# A helical minibinder on a Lachnospiraceae Hpt domain

The binder covered a largely helical surface of an Hpt domain-containing protein from Lachnospiraceae, running from a phenylalanine patch across a glycine to a cluster of basic side chains.

Target sequence: IQRFTLKFLEDQSYLQLKQALENKNYEDAFRSAHTLKGVCQNLSFDRLYEVNNELTELLRDRTGEKPGIPEAMEKVAEVYEMTIEEIKKGLSH

Starting binder, 90 residues: MEEVFRRLLAVLRRVKRRIEEEGNTGLTPEEREELKRLNRYMVRNMSLDYPDDAYRMVNDLAVYVYDLDDKEVAYEDVVFAIDVLEKLLQ

Predicted complex (target, then binder):
């Protein structure tokens, strides 16, 4: 099992992104989304990369004023859970 | 892995100095290729025993070597990575 993939299950970037948006801390939200983008690139999570990149661009100015942030975050959350599920299925063998 | 961390540190110190002295946040093509090579090696070879910050550093750097939309290296990411590497090399 690739060690970096196992580390993804412990990755804090997604939780930090979620918490930052809940707290309207858009500086931390951008930084967390940007880190998650790198995670997806290193692990080749193409779908998660695509939805997270859209959110990252909406957060790039760190203001939270762009429309569509909640909708983009819903997509990220959905694909994130699917990605976690697939990794866990791989570990069950 | 120690040699990989030393090479990465050397490149990042050069990048940091260039940002501080010139305001130039770009990577040269040679720096980008070296960072990519080092990043791929770390992804393939780092054990689970490394601190979480080491993994964060590796993932932060991927954005600058793979994604052309992030052409400018954030000073904060460079400083964080140097701090992590200095601790790893103690």
């Amino acid at each position: 099992i690739q060690r970096f993939t196992l580390k993804f299950l412990e990755d804090q970037s997604y939780l930090q992104l979620k918490q930052a948006l809940e707290n309207k801390n858009y500086e931390d939200a951008f930084r967390s989304a940007h880190t998650l983008k790198g995670v997806c690139q290193n692990l080749s999570f193409d779908r998660l990369y695509e939805v997270n990149n859209e959110l990252t661009e909406l957060l790039r100015d760190r203001t939270g004023e762009k429309p569509g942030i909640p909708e983009a975050m819903e997509k990220v959350a959905e694909v994130y859970e699917m990605t976690i599920e697939e990794i866990k299925k791989g570990l069950s063998h | 892995m120690e040699e990989v961390f030393r090479r990465l540190l050397a490149v990042l110190r050069r990048v940091k100095r260039r940002i501080e002295e010139e305001g130039n946040t770009g990577l040269t093509p040679e720096e980008r290729e070296e960072l990519k090579r080092l990043n791929r090696y770390m992804v393939r070879n780092m054990s689970l025993d490394y601190p979480d910050d080491a993994y964060r550093m590796v993932n932060d750097l991927a954005v600058y070597v793979y994604d052309l939309d992030d052409k400018e290296v954030a000073y904060e990411d460079v400083v964080f990575a140097i701090d992590v590497l200095e601790k790893l090399l103690q």

The binder's third helix supplied most contacts, lying over the target's F4, H34, K37, G38 and N42. All structures and binding outcomes here were computed, and none was measured experimentally. Each mutant was compared with its parent, the best design up to that point.

## The third helix and its flanks

Consider R56Y/A62G/D67P, which was predicted to worsen binding. No reliable pose emerged. The changes removed a like-charge pairing with the target's R31, but also the methyl group resting on its G38 and a salt bridge to its K37. Glycine and proline may also have destabilized the helix.

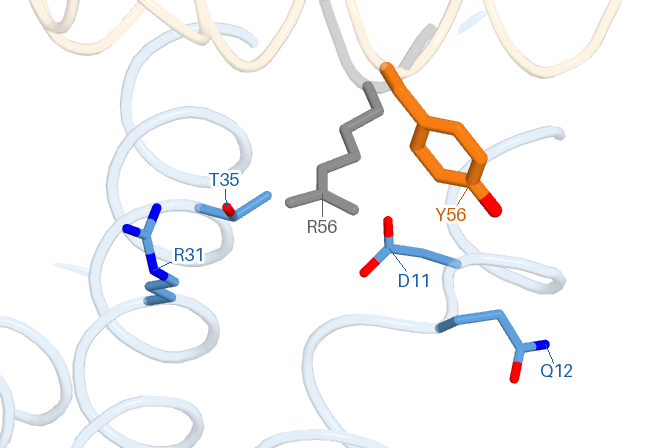
R56Y near target D11, Q12, R31 and T35, with the old side chain gray, the new one orange and target residues blue. Dashes in these pictures mark polar contacts in a single prediction; the text follows the consensus of the predictions, so the two can differ.

In the M42Q/A62S/Y66R mutant, predicted binding was weaker, and the placement was uncertain. The binder's M42 had only grazed target F4, whereas A62 and Y66 had rested on target G38 and Q41. More polar replacements may have suited this packing poorly.

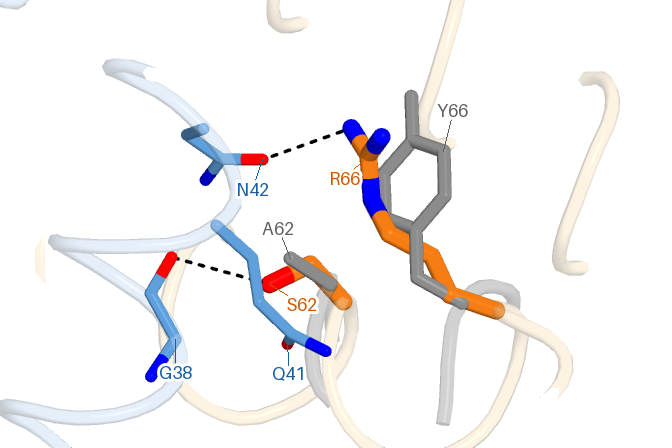
A62S and Y66R beside target G38, Q41 and N42.

The complex with M42L/D70F/D77P was modelled as less tight, without a dependable pose. The binder's D70 had hydrogen-bonded to target H34 and paired with K37 and R60. Phenylalanine could do neither, though a proline in the fourth helix was another possible cause.

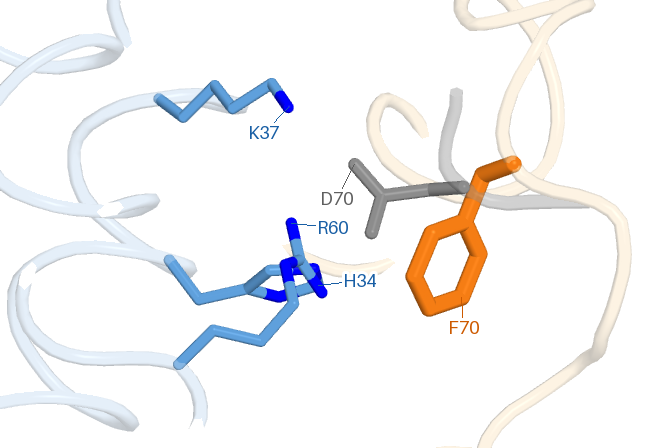
D70F overlaid on the parent's pose, with target H34, K37 and R60.

Predicted binding after L48P/Y55H/V63F was far weaker, leaving the arrangement unresolved. In the parent, L48 had lain against target R3 and L6, Y55 against F4 and K7, and V63 against H34 and K37. Packing was thus altered at both ends of the interface.

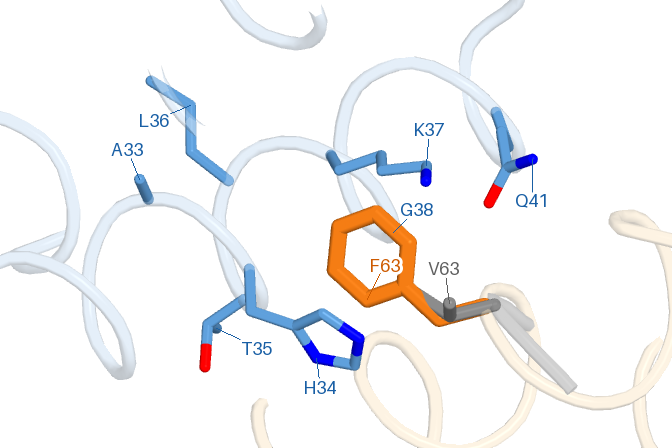
V63F overlaid on the parent's pose, near target H34, K37, G38 and Q41.

Consider N39Y/L48Q, which lowered the expected affinity. The binder could not be placed with assurance. Its N39 had just brushed target N42, so tyrosine added bulk at a polar edge, while glutamine probably replaced the loop leucine's nonpolar packing poorly.

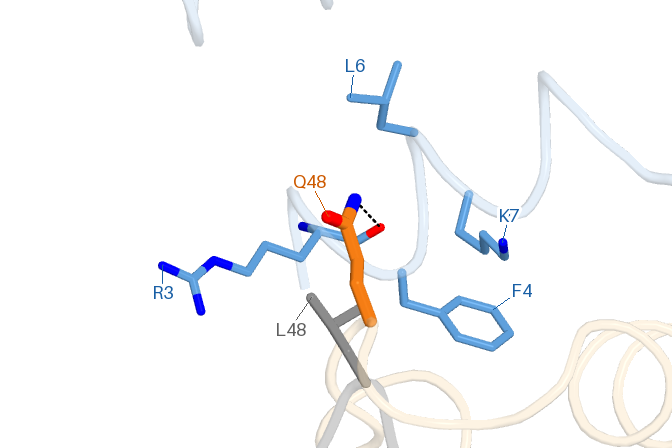
L48Q beside target R3, F4, L6 and K7.

In the K16R/D52E/V63Q mutant, computed binding was weaker, with no trustworthy pose. The binder's K16 had lacked a steady contact, and D52E kept the charge that had paired with target K7. The longer, polar side chain at 63 was a plausible but unisolated cause.

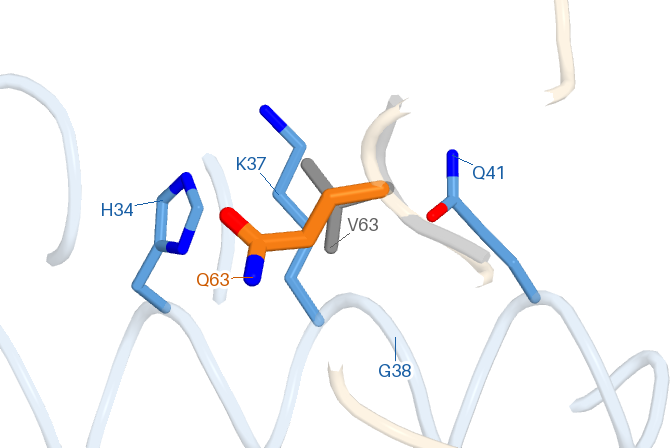
V63Q overlaid on the parent's pose, with target H34, K37, G38 and Q41.

## Around the target's G38 and N42

The complex with Y55F/V58T/N59G was predicted to be tighter, and this mutant became the parent. F55 kept the packing on target F4 and K7. T58 added a hydrogen bond to target N42, as did the binder's N39, while G59 gave up asparagine's bond to that residue. The new bonds may have compensated, but no change could be credited alone.

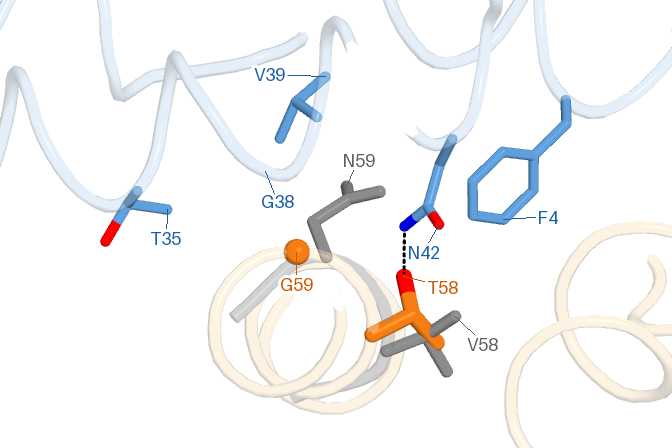
N59G and V58T among target F4, T35, G38, V39 and N42.

Predicted binding after A62G/V63A/D67E was about the same, so the parent stayed. A63 still touched target H34 but no longer K37, and G62 only skimmed the surface. The salt bridge from position 67 and the extra T58 hydrogen bond both disappeared. Smaller residues at 62 and 63 seemed tolerable, although the contacts did not explain why these losses cost so little.

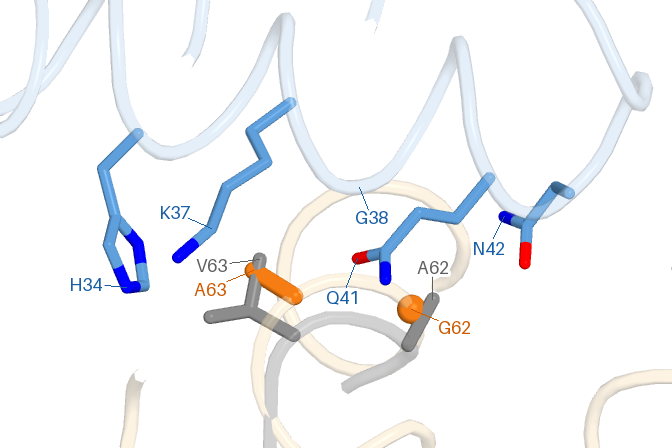
V63A and A62G facing target H34, K37, G38, Q41 and N42.

## The rim and the basic cluster

Consider R32Y/R44E, which worsened computed binding. The binder's position 32 had no steady contact before or after, position 44 lost a glancing touch on target R3, and M46 gained packing on target F4. These small differences did not account for the decline.

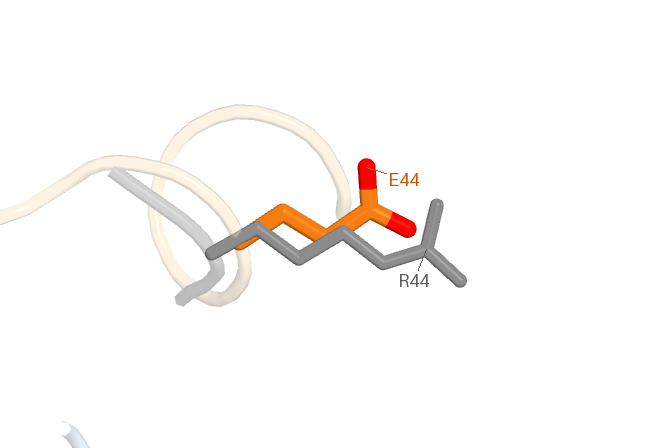
R44E, with no target residue close enough to be drawn.

In the N45G/A62V/D70E mutant, the predicted association was weaker, despite added contacts from the binder's Y50 and F55. V62 reached target N42 as well as G38, and position 45 lost a faint contact. E70 kept target H34 and R60 but released K37. That lost salt bridge, or valine's bulk over the glycine, may have contributed.

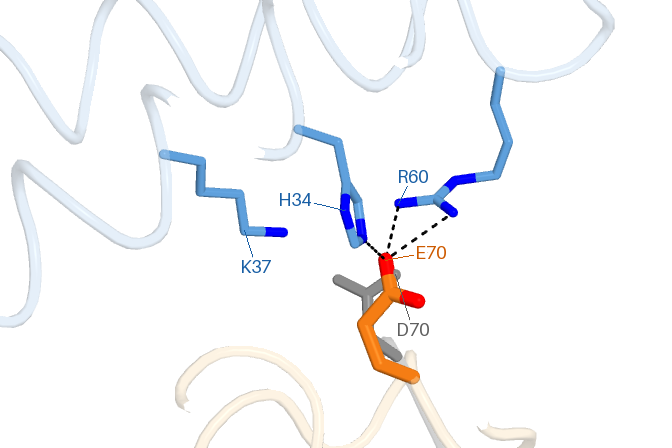
D70E with target H34, K37 and R60.

The complex with T58I/V63F was modelled as far less tight and had no credible pose. Isoleucine lacked the hydroxyl with which T58 could bond to target N42. Phenylalanine at 63 had now appeared twice with a large decline, suggesting too little room against target H34 and K37.

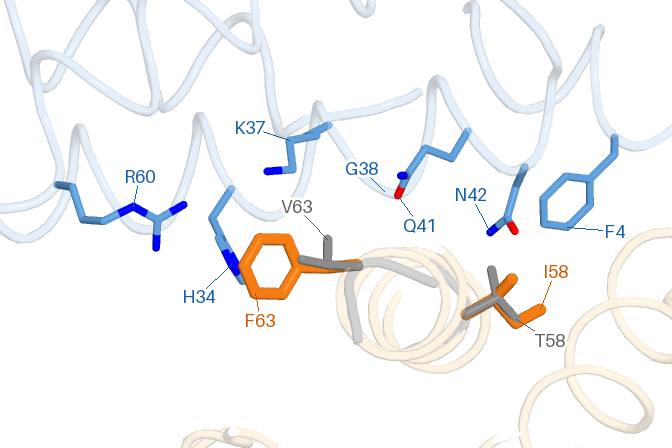
V63F and T58I overlaid on the parent's pose, near target F4, H34, K37 and N42.

Expected binding after T58V/V63H/D70R was far weaker, and the docking was indeterminate. Besides removing the threonine hydroxyl, the changes put another ring at 63 and a positive charge where aspartate had paired with target K37 and R60. Crowding and repulsion were both plausible.

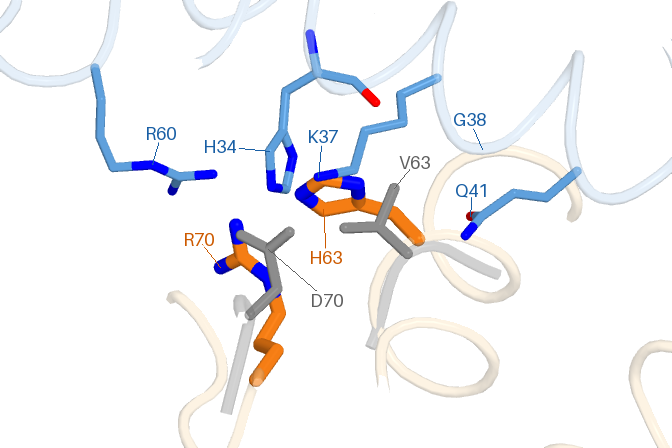
V63H and D70R overlaid on the parent's pose, with target H34, K37 and R60.

Consider A62L/D67Q/D70S, which sharply reduced predicted binding. No convincing arrangement was found. Both acids that had paired with target K37 were neutralized, and leucine probably needed more space than alanine had occupied over target G38.

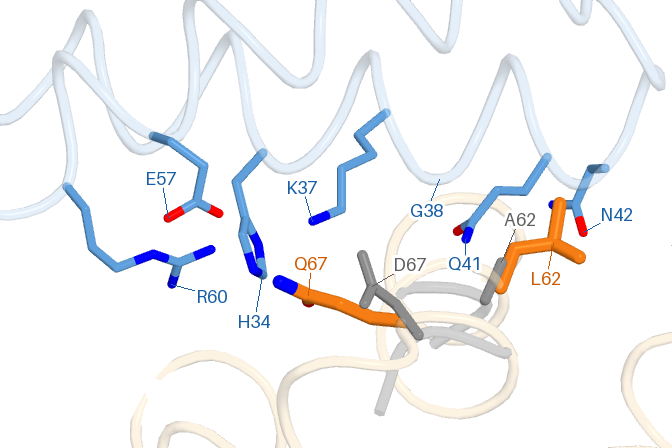
D67Q and A62L overlaid on the parent's pose, near target K37, G38, Q41 and N42.

## From the phenylalanine patch to the target's R31

In the N39L/F55Y/R56H mutant, computed binding roughly matched the parent, which was retained. L39 lost the hydrogen bond to target N42, and position 56 remained peripheral. Tyrosine at 55 covered target F4 and K7 as phenylalanine had, suggesting that either ring could serve.

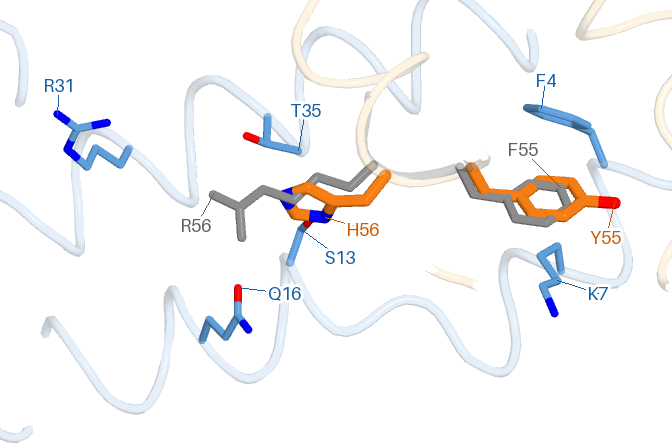
F55Y and R56H near target F4, K7, S13, R31 and T35.

The complex with R44E/G59N/V79S was predicted to be far tighter, making it the new parent. Where glycine had hardly touched, the restored N59 packed on target F4, G38 and V39 and hydrogen-bonded to N42. The binder's D60 gained a salt bridge to target R31, and V73 met target F30, while T58 lost its extra hydrogen bond. E44 only grazed the target and S79 made no steady contact. N59 was the most direct explanation, yet the starting design also had it, so the other changes may have mattered.

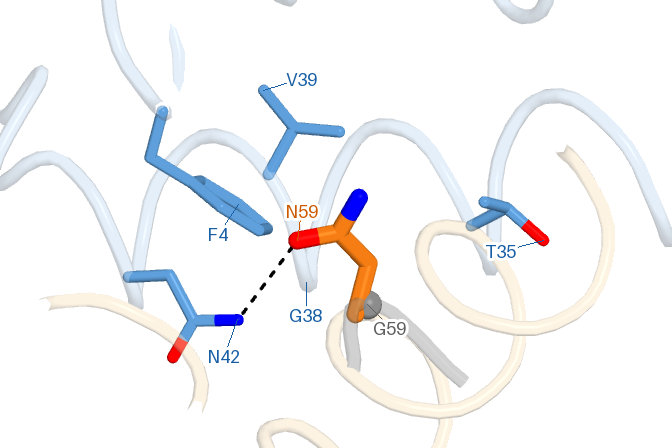
G59N among target F4, T35, G38, V39 and N42.

Predicted binding after T58V/V65I was stronger, and both changes were carried forward. V58 kept the backbone hydrogen bond to target N42 but lost the packing on F4, and position 65 made no steady contact either way. The contacts did not explain the gain, though better packing within the binder was possible. T58V now looked an unlikely cause of the earlier decline with V63H/D70R.

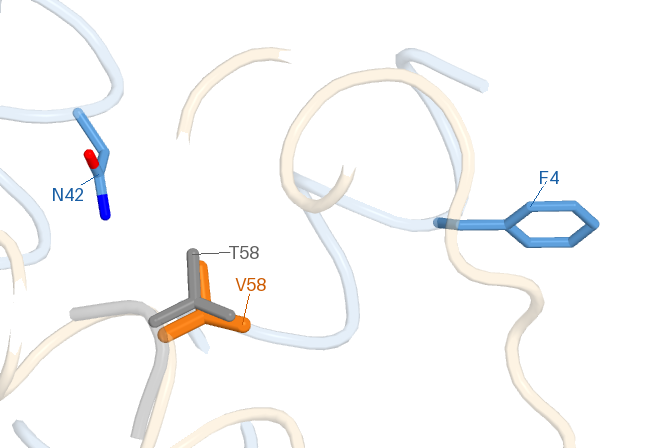
T58V beside target F4 and N42.

Consider L48F/F55A, which greatly weakened modelled binding. F48 retained leucine's contacts with target F4 and K7, but A55 lost the ring's packing on target F8. The binder shifted, breaking salt bridges from its D60 and D77 to target R31 and from D69 to target R60. The ring at 55 may have helped hold the whole helix in register.

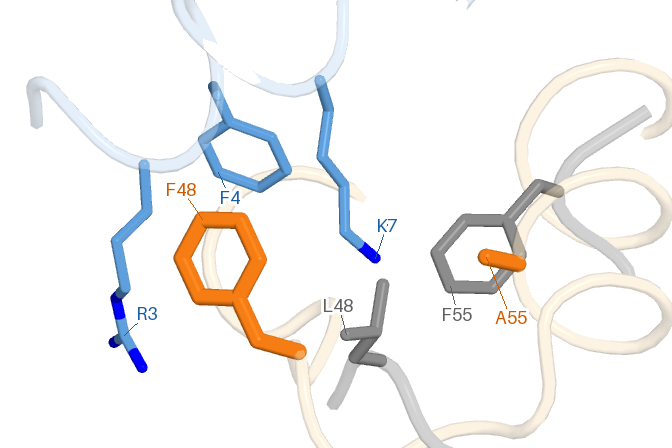
L48F and F55A near target R3, F4 and K7, with the parent overlaid on the mutant's pose.

In the D52P/D60L mutant, expected binding was weaker. L60 packed on target T35 but gave up aspartate's hydrogen bond to it and the salt bridge to R31. The binder's R56 picked up a bond to T35, apparently too little to compensate. D52 had been marginal, although proline could have disturbed the helix.

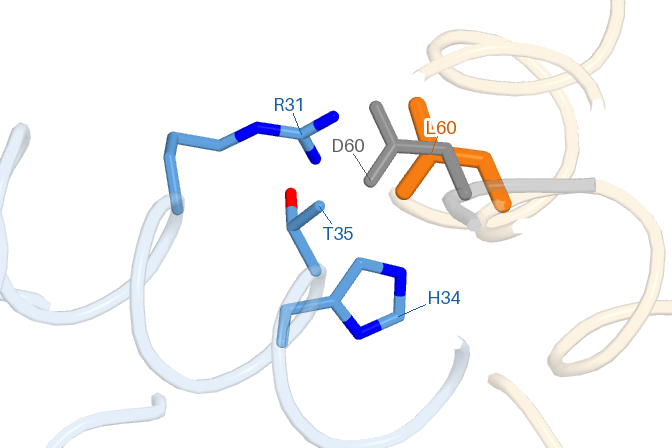
D60L with target R31, H34 and T35.

## The interface as a whole

The best design was the T58V/V65I mutant, which differed from the start by R44E/Y55F/V65I/V79S. It was predicted to bind far better, with a confidently modelled interface.

Final binder: MEEVFRRLLAVLRRVKRRIEEEGNTGLTPEEREELKRLNRYMVENMSLDYPDDAFRMVNDLAVYIYDLDDKEVAYEDVSFAIDVLEKLLQ

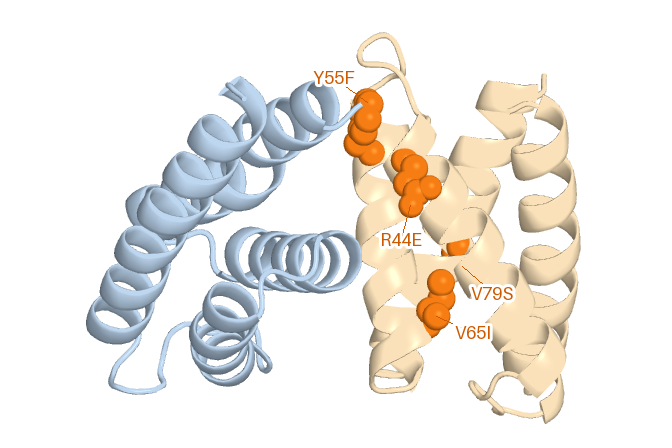
The final complex, with the target pale blue, the binder pale orange and side chains differing from the start as orange spheres.

Although every change was tested in combination, the predictions favored a consistent pattern. The target's F4, K7 and F8 suited nonpolar cover, supplied by the binder's L48 and an aromatic ring at 55. At the center, compact A62 and V63 lay over target G38, H34 and K37, while N39, N59 and the backbone of V58 hydrogen-bonded to target N42.

The basic end suited acids. In the final model, the binder's D60, E76 and D77 paired with target R31, E76 also with R62, and D67 with K37. D69 held target H34 and R60, the role D70 had played earlier, and V73 packed on target F30 and H34.

The predictions argued against bulky residues at binder positions 62 and 63, loss of the ring at 55, neutral or positive replacements for the acids facing the basic cluster, and prolines in or beside the binding helix.